User: The target is an archaeal ribonuclease HI family protein, possibly just one domain of it. Where does a minibinder sit on it? Here are the sequences.

Target: MLKISTDGASRGNPGAAACSYIIKDENGTLIESYVEFLGETTNNVAEYTAIIRALTKAHLYSDPYLTIYSDSQLAIRQITGLYKIHKPHLQNLYTEVKKLSAQYQHVSWEHVPRTNPDIALCDRLCNEELDRHRI

Starting binder: MKRKRKRLQKELDRITKEMRRFGKKARKILKILKETDPELYKIAKRAQLKIGHKYFDKYMKVRKKLDKIDRN

Reply: The binder lays two helices against a largely helical face. The target offers a patch around T56, H59, L60 and Y61, bordered by charged residues such as R53, K57, E96 and K99. All structures and binding effects here are computed, not measured in a laboratory.

User: I'll write changes in binder numbering, each against the parent, the best design so far. T16 grazes target H59, and M60 rests on target R53. Can T16→V + M60→L be regarded as beneficial?

Reply: Yes, it is predicted to be beneficial, and this variant becomes the parent. V16 lightly touches target T56, H59 and Q103, while binder L60 adds target Y34 to its R53 contact. Extra nonpolar contact may outweigh the loss of binder R20's hydrogen bond to target Q103, though neither change is isolated.

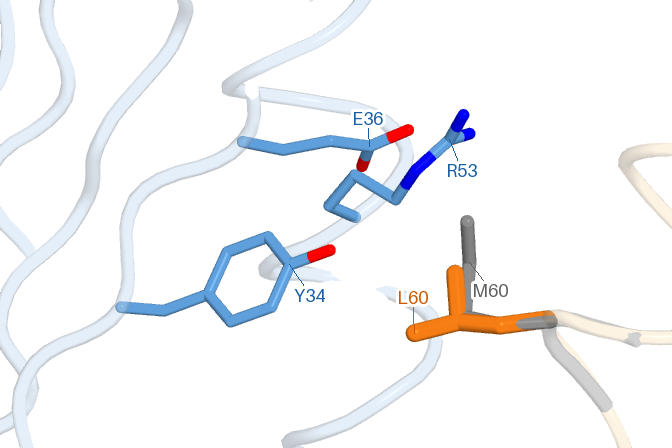
M60→L beside target Y34, E36 and R53, with the old side chain gray, the new one orange and target residues blue. These views use one predicted model apiece and draw its polar contacts as dashes; the description keeps to bonds found in a majority of the models.

User: F22 leans on target L60, and binder L60 on target Y34 and R53. Does F22→H + L60→F strengthen binding?

Reply: No, predicted binding gets much weaker. No reliable placement emerges, so contacts cannot explain it. A more polar ring at 22 or extra bulk at 60 might be responsible.

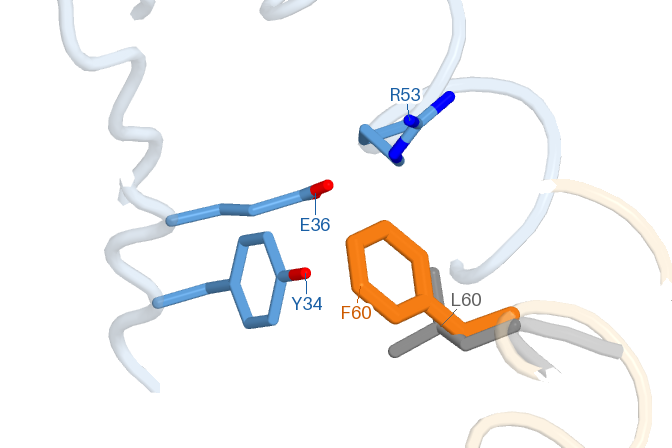
L60→F near target Y34, E36 and R53, with the variant laid onto the parent's pose.

User: L49 contacts target Y61, F56 covers target Y34, R53, T56 and K57, and R63 pairs with target E96 near R53. If we make L49→V + F56→Q + R63→K, do we lose affinity?

Reply: Yes, predicted affinity falls sharply. V49 meets target E32 instead, and K63 keeps the salt bridge. Q56 hydrogen-bonds to target Y21 and retains Y34 and K57, but leaves R53 and T56. Losing the broad aromatic face is a plausible cause.

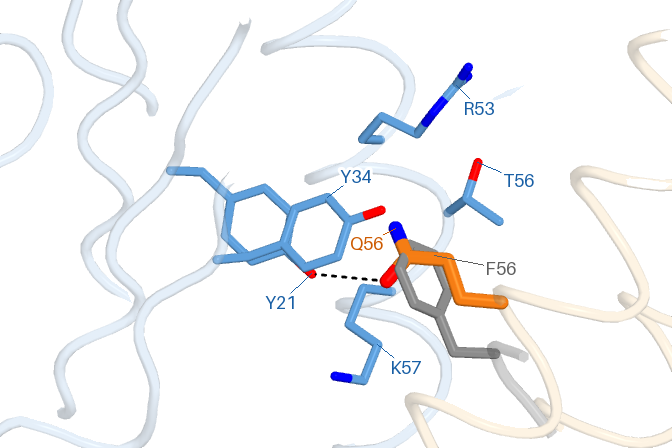
F56→Q among target Y21, Y34, R53, T56 and K57.

User: M19 lies against target T56 and L60, and L49 against target Y61. How does M19→N + L49→M alter recognition?

Reply: Modelled recognition worsens greatly, and the binder shifts. N19 hydrogen-bonds to target H59 and Q103, while M49 touches target L60 and Y61. The short amide may pull the first helix toward polar partners, away from the nonpolar patch.

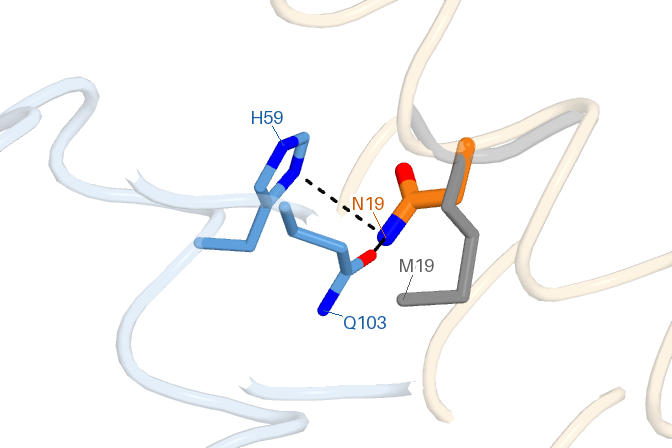
M19→N near target H59 and Q103, with the parent laid onto the new pose.

User: R27 touches target S62 and forms a salt bridge with D63, while R63 forms one with target E96. So if I introduce R27→W + R63→M, does binding go down?

Reply: Yes, it drops steeply in the prediction. W27 rests on target S62 and M63 on target R53. Neither is charged, so both salt bridges disappear, which probably costs more than the new packing returns.

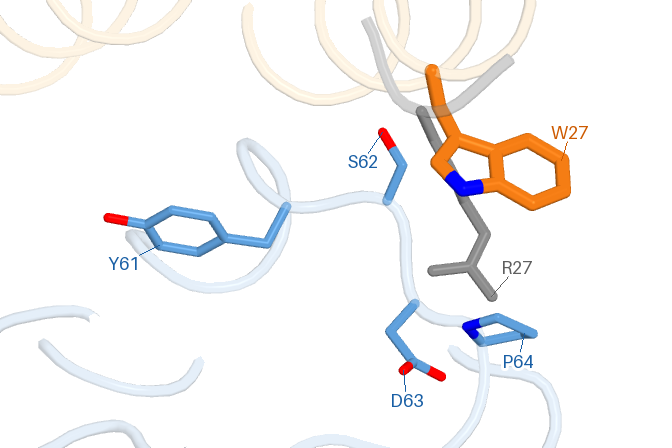
R27→W beside target Y61, S62, D63 and P64.

User: R20 lies along target H59 and Q103, and binder L60 along target Y34 and R53. Assess whether R20→L + L60→M is likely to gain or lose affinity.

Reply: It is predicted to lose a great deal. The pose moves, L20 keeps only target Q103, and M60 only target R53. Binder M19 and F22 also leave target L60. Methionine merely restores the starting residue, so suspicion leans toward leucine at 20.

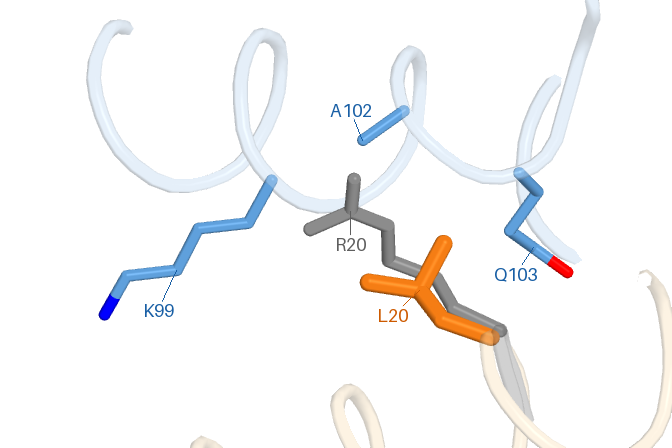
R20→L near target K99, A102 and Q103, with the parent laid onto the new pose.

User: R20 contacts target H59 and Q103, and R27 target S62 and D63. Can R20→L + R27→Q be regarded as beneficial?

Reply: No, it is computed to be strongly detrimental. L20 only brushes its partners, and Q27 touches target Y61 and S62 without the salt bridge. Both variants containing L20 fare badly, hinting that a branched nonpolar side chain suits this polar edge poorly.

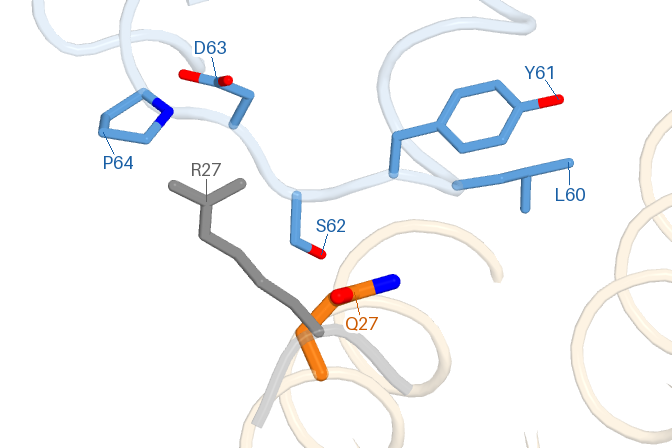
R27→Q beside target L60, Y61, S62, D63 and P64.

User: R27 pairs with target D63, and binder H53 hydrogen-bonds to target K57. Does R27→Q + H53→Q strengthen binding?

Reply: Yes, it strengthens predicted binding, and this is the new parent. Q27 hydrogen-bonds to the backbone of target L60 and touches Y61 and S62, while Q53 keeps the bond to target K57. Binder Q9 and D70 gain hydrogen bonds to target E96 and N92. Neutral amides appear to suit these polar partners, and the previous loss now points more toward R20→L.

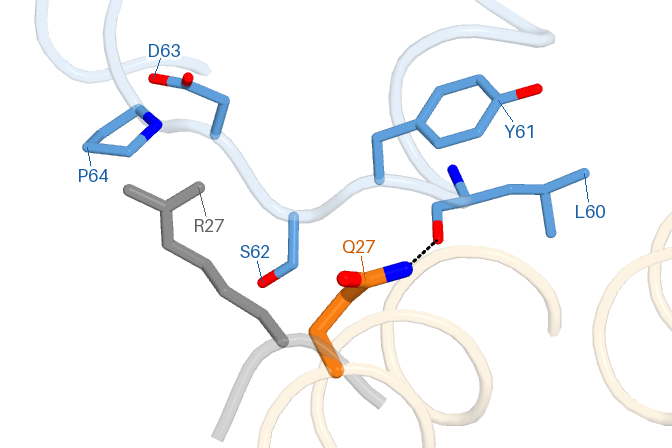
R27→Q with target L60, Y61, S62, D63 and P64.

User: F22 touches target L60, Y59 packs against and hydrogen-bonds to target T56, and R63 pairs with target E96. If we make F22→W + Y59→N + R63→H, do we lose affinity?

Reply: Yes, computed affinity falls a long way. The binder shifts, and none of the new residues holds a lasting contact. Asparagine and histidine are probably too short to replace the ring and the salt bridge.

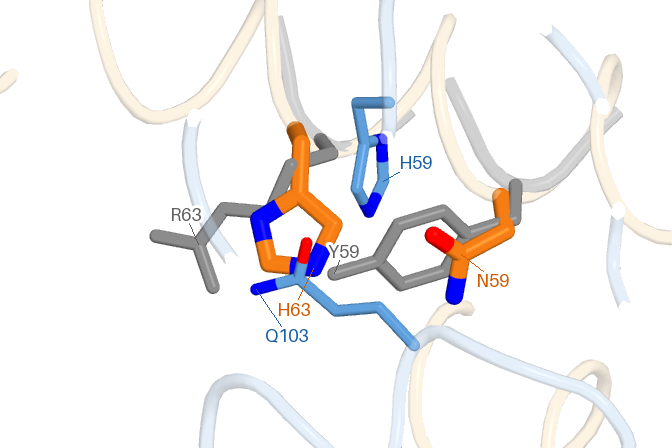
R63→H and Y59→N, with target H59 and Q103 drawn and the parent laid onto the new pose.

User: L49 now only skims target Y61, while Y59 sits on target T56. How does L49→Y + Y59→S alter recognition?

Reply: Predicted recognition worsens severely, with no trustworthy arrangement to inspect. Serine may leave a gap over target T56, although tyrosine at 49 could also be at fault.

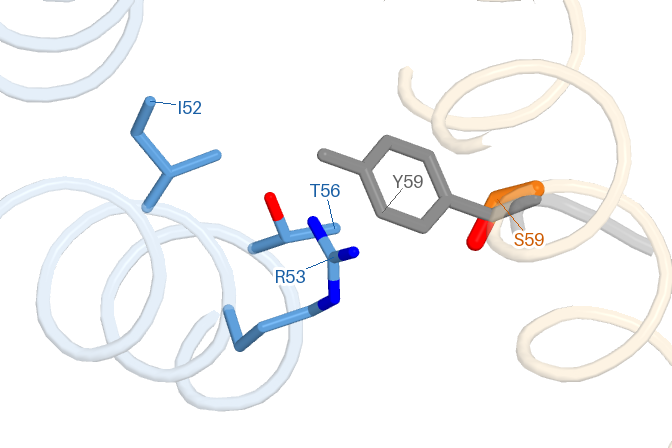
Y59→S near target I52, R53 and T56, with the variant laid onto the parent's pose.

User: Q48 hydrogen-bonds to the backbone of target L60, and R63 sits between target R53 and E96. So if I introduce Q48→E + R63→D, does binding go down?

Reply: Yes, modelled binding drops heavily. E48 loses the hydrogen bond. D63 pairs with target R53 instead of E96, while binder K64 and D67 lose their salt bridges to target E36 and R53. Relieving a like-charge contact seems poor compensation for disrupting this network.

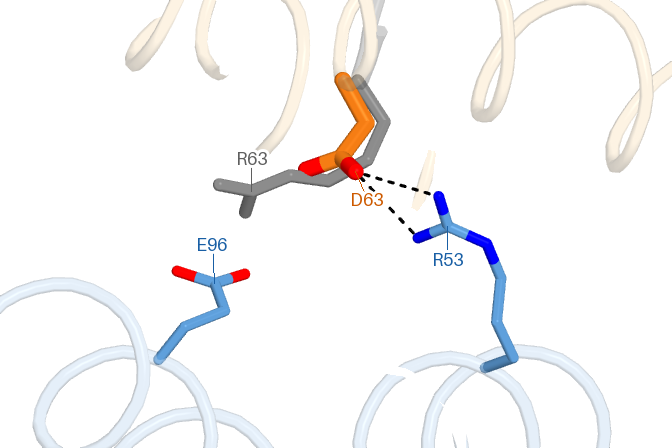
R63→D with target R53 and E96.

User: Q9 hydrogen-bonds to target E96, which L12 just grazes. Assess whether Q9→E + L12→F is likely to gain or lose affinity.

Reply: A large loss is expected. E9 makes no stable contact, and F12 still only grazes target E96. Glutamate probably repels that acid, and the larger ring adds little.

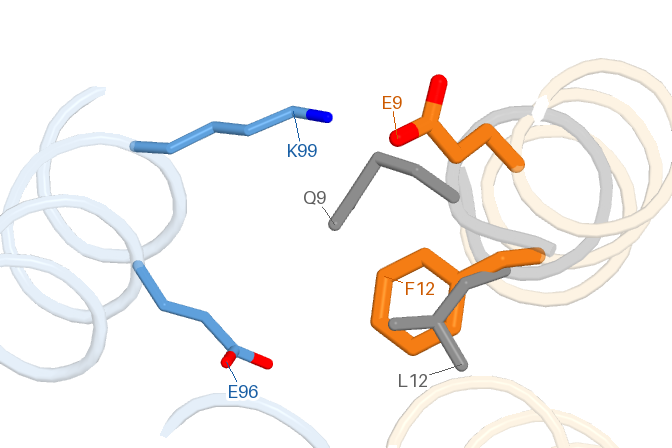
Q9→E and L12→F near target E96 and K99.

User: G23 is just within reach of target H59, L60 and S62, and R63 pairs with target E96. Can G23→L + R63→M be regarded as beneficial?

Reply: No, it is predicted to be highly detrimental. L23 settles on target H59 and L60, and M63 on target I52. Binder M19, F22 and Q27 each lose a contact. The missing salt bridge is a suspect, as in the other M63 variant.

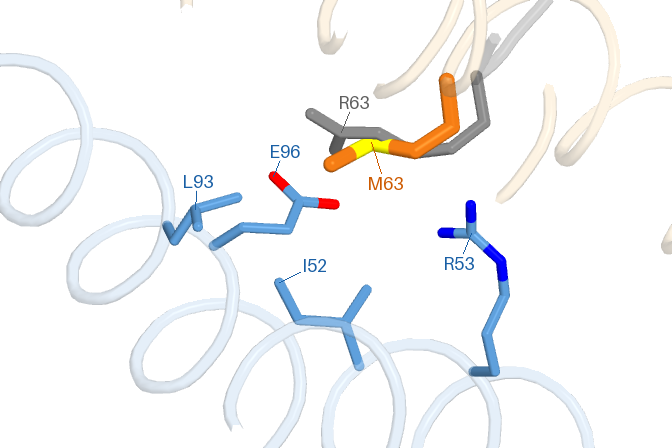
R63→M among target I52, R53, L93 and E96.

User: M19 rests on target T56 and L60, and K24 brushes target S62. Does M19→E + K24→L strengthen binding?

Reply: No, computed binding gets far weaker. E19 hydrogen-bonds to target H59, L24 finds no steady partner, and binder R20 leaves target H59 and Q103. As with asparagine, a polar group at 19 seems a poor substitute for methionine.

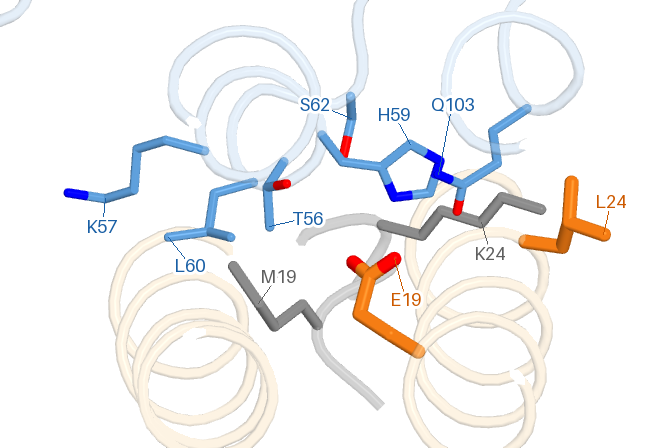
M19→E and K24→L near target T56, K57, H59, L60, S62 and Q103.

User: Q48 hydrogen-bonds to target L60's backbone, and D70 to target N92. If we make Q48→M + D70→E, do we lose affinity?

Reply: No, predicted affinity is roughly kept, and the parent stays. M48 has no lasting contact, while E70 touches target N92 without the bond. Both hydrogen bonds look dispensable, perhaps because water can replace them.

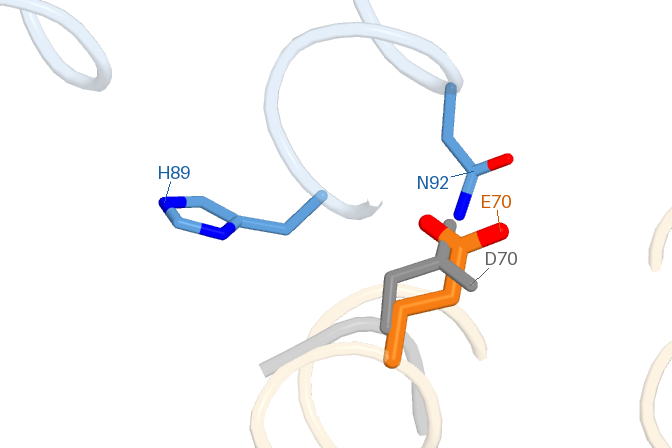
D70→E beside target H89 and N92.

User: R20 touches target H59 and Q103, hydrogen-bonding to the latter's backbone, and Q48 bonds to target L60's backbone. How does R20→A + Q48→R alter recognition?

Reply: Modelled recognition is essentially unchanged, so the parent stays. A20 still touches target H59, and R48 lies on target L60 and Y61. Arginine at 20 is apparently not essential: leucine's shape may be the earlier problem, or R48 may compensate here.

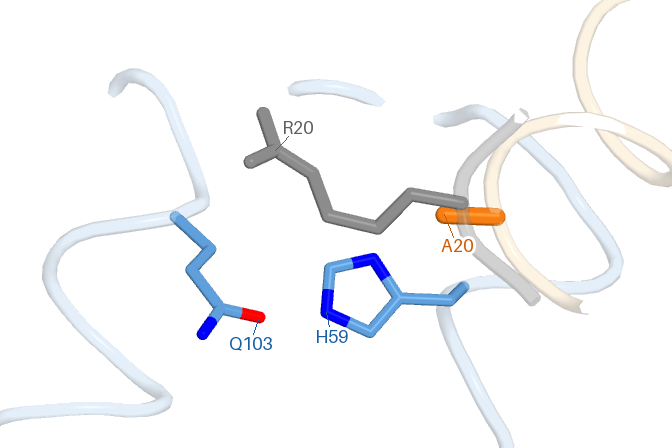
R20→A beside target H59 and Q103.

User: G23 skims target H59, L60 and S62, Y59 bonds to target T56, and K64 pairs with target E36. So if I introduce G23→L + Y59→W + K64→R, does binding go down?

Reply: No, predicted binding goes up, making this the parent. L23 covers target H59 and L60, W59 spans target I52, R53 and T56, and R64 keeps the salt bridge while packing against target E36. Larger side chains probably fill spare room, though binder M19 moves to target H59 and F22 leaves target L60. The credit cannot be divided, but L23's presence further implicates R63→M in the earlier loss.

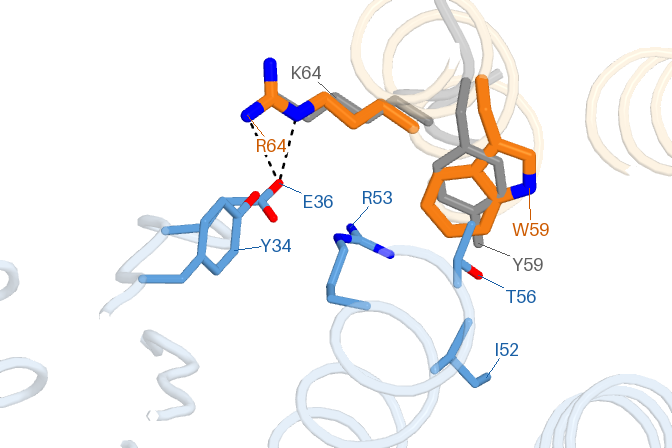
Y59→W and K64→R among target Y34, E36, I52, R53 and T56.

User: Q9 hydrogen-bonds to target E96, D13 pairs with target K99 near E96, and Q48 bonds to target L60's backbone. Assess whether Q9→K + D13→S + Q48→E is likely to gain or lose affinity.

Reply: It is predicted to lose heavily. The binder adopts a different pose, where none of the three holds a contact. Losing the first helix's polar anchors may explain it, though E48 also features in an earlier loss.

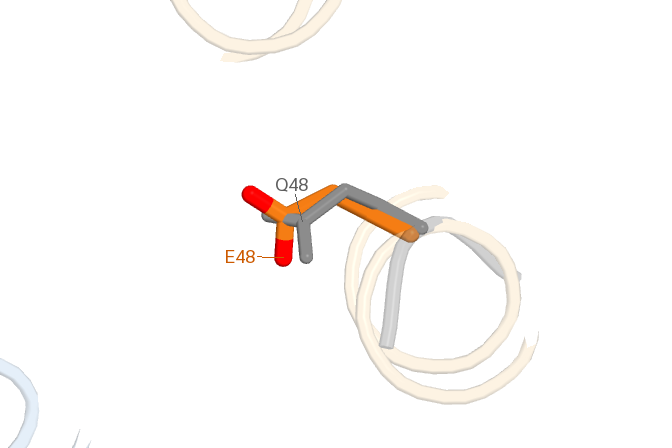
Q48→E, with the parent laid onto the new pose and no target residue close enough to draw.

User: Which design is best overall?

Reply: The one carrying T16→V + G23→L + R27→Q + H53→Q + Y59→W + M60→L + K64→R. It is predicted to bind far better than the start, with a confidently modelled interface.

Its sequence is: MKRKRKRLQKELDRIVKEMRRFLKKAQKILKILKETDPELYKIAKRAQLKIGQKYFDKWLKVRRKLDKIDRN

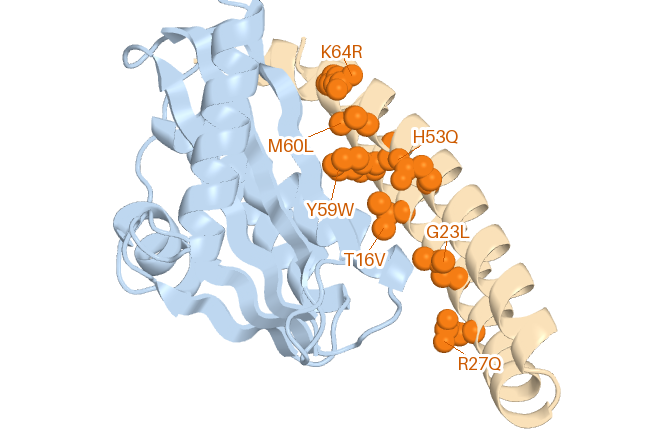
The final complex, with the target pale blue, the binder pale orange and side chains that differ from the start as orange spheres.

User: What does this target want from a binder?

Reply: The predictions favor a nonpolar core: aromatic F56 and W59 over the target helix bearing I52, R53, T56 and K57, binder L60 against target R53, and M19, L23 and L49 around target H59, L60 and Y61.

Around that core, they favor glutamines at binder 9, 27 and 53 for hydrogen bonds, with salt bridges from binder D13, R63, R64 and D67 to target K99, E96, E36 and R53 respectively. Binder positions 48 and 70 look more forgiving.

Since changes always come in groups, the cautions are inferences. The predictions argue against replacing R63, putting polar residues at 19 or 56, shrinking 59, and using leucine at 20 or glutamate at 9 or 48.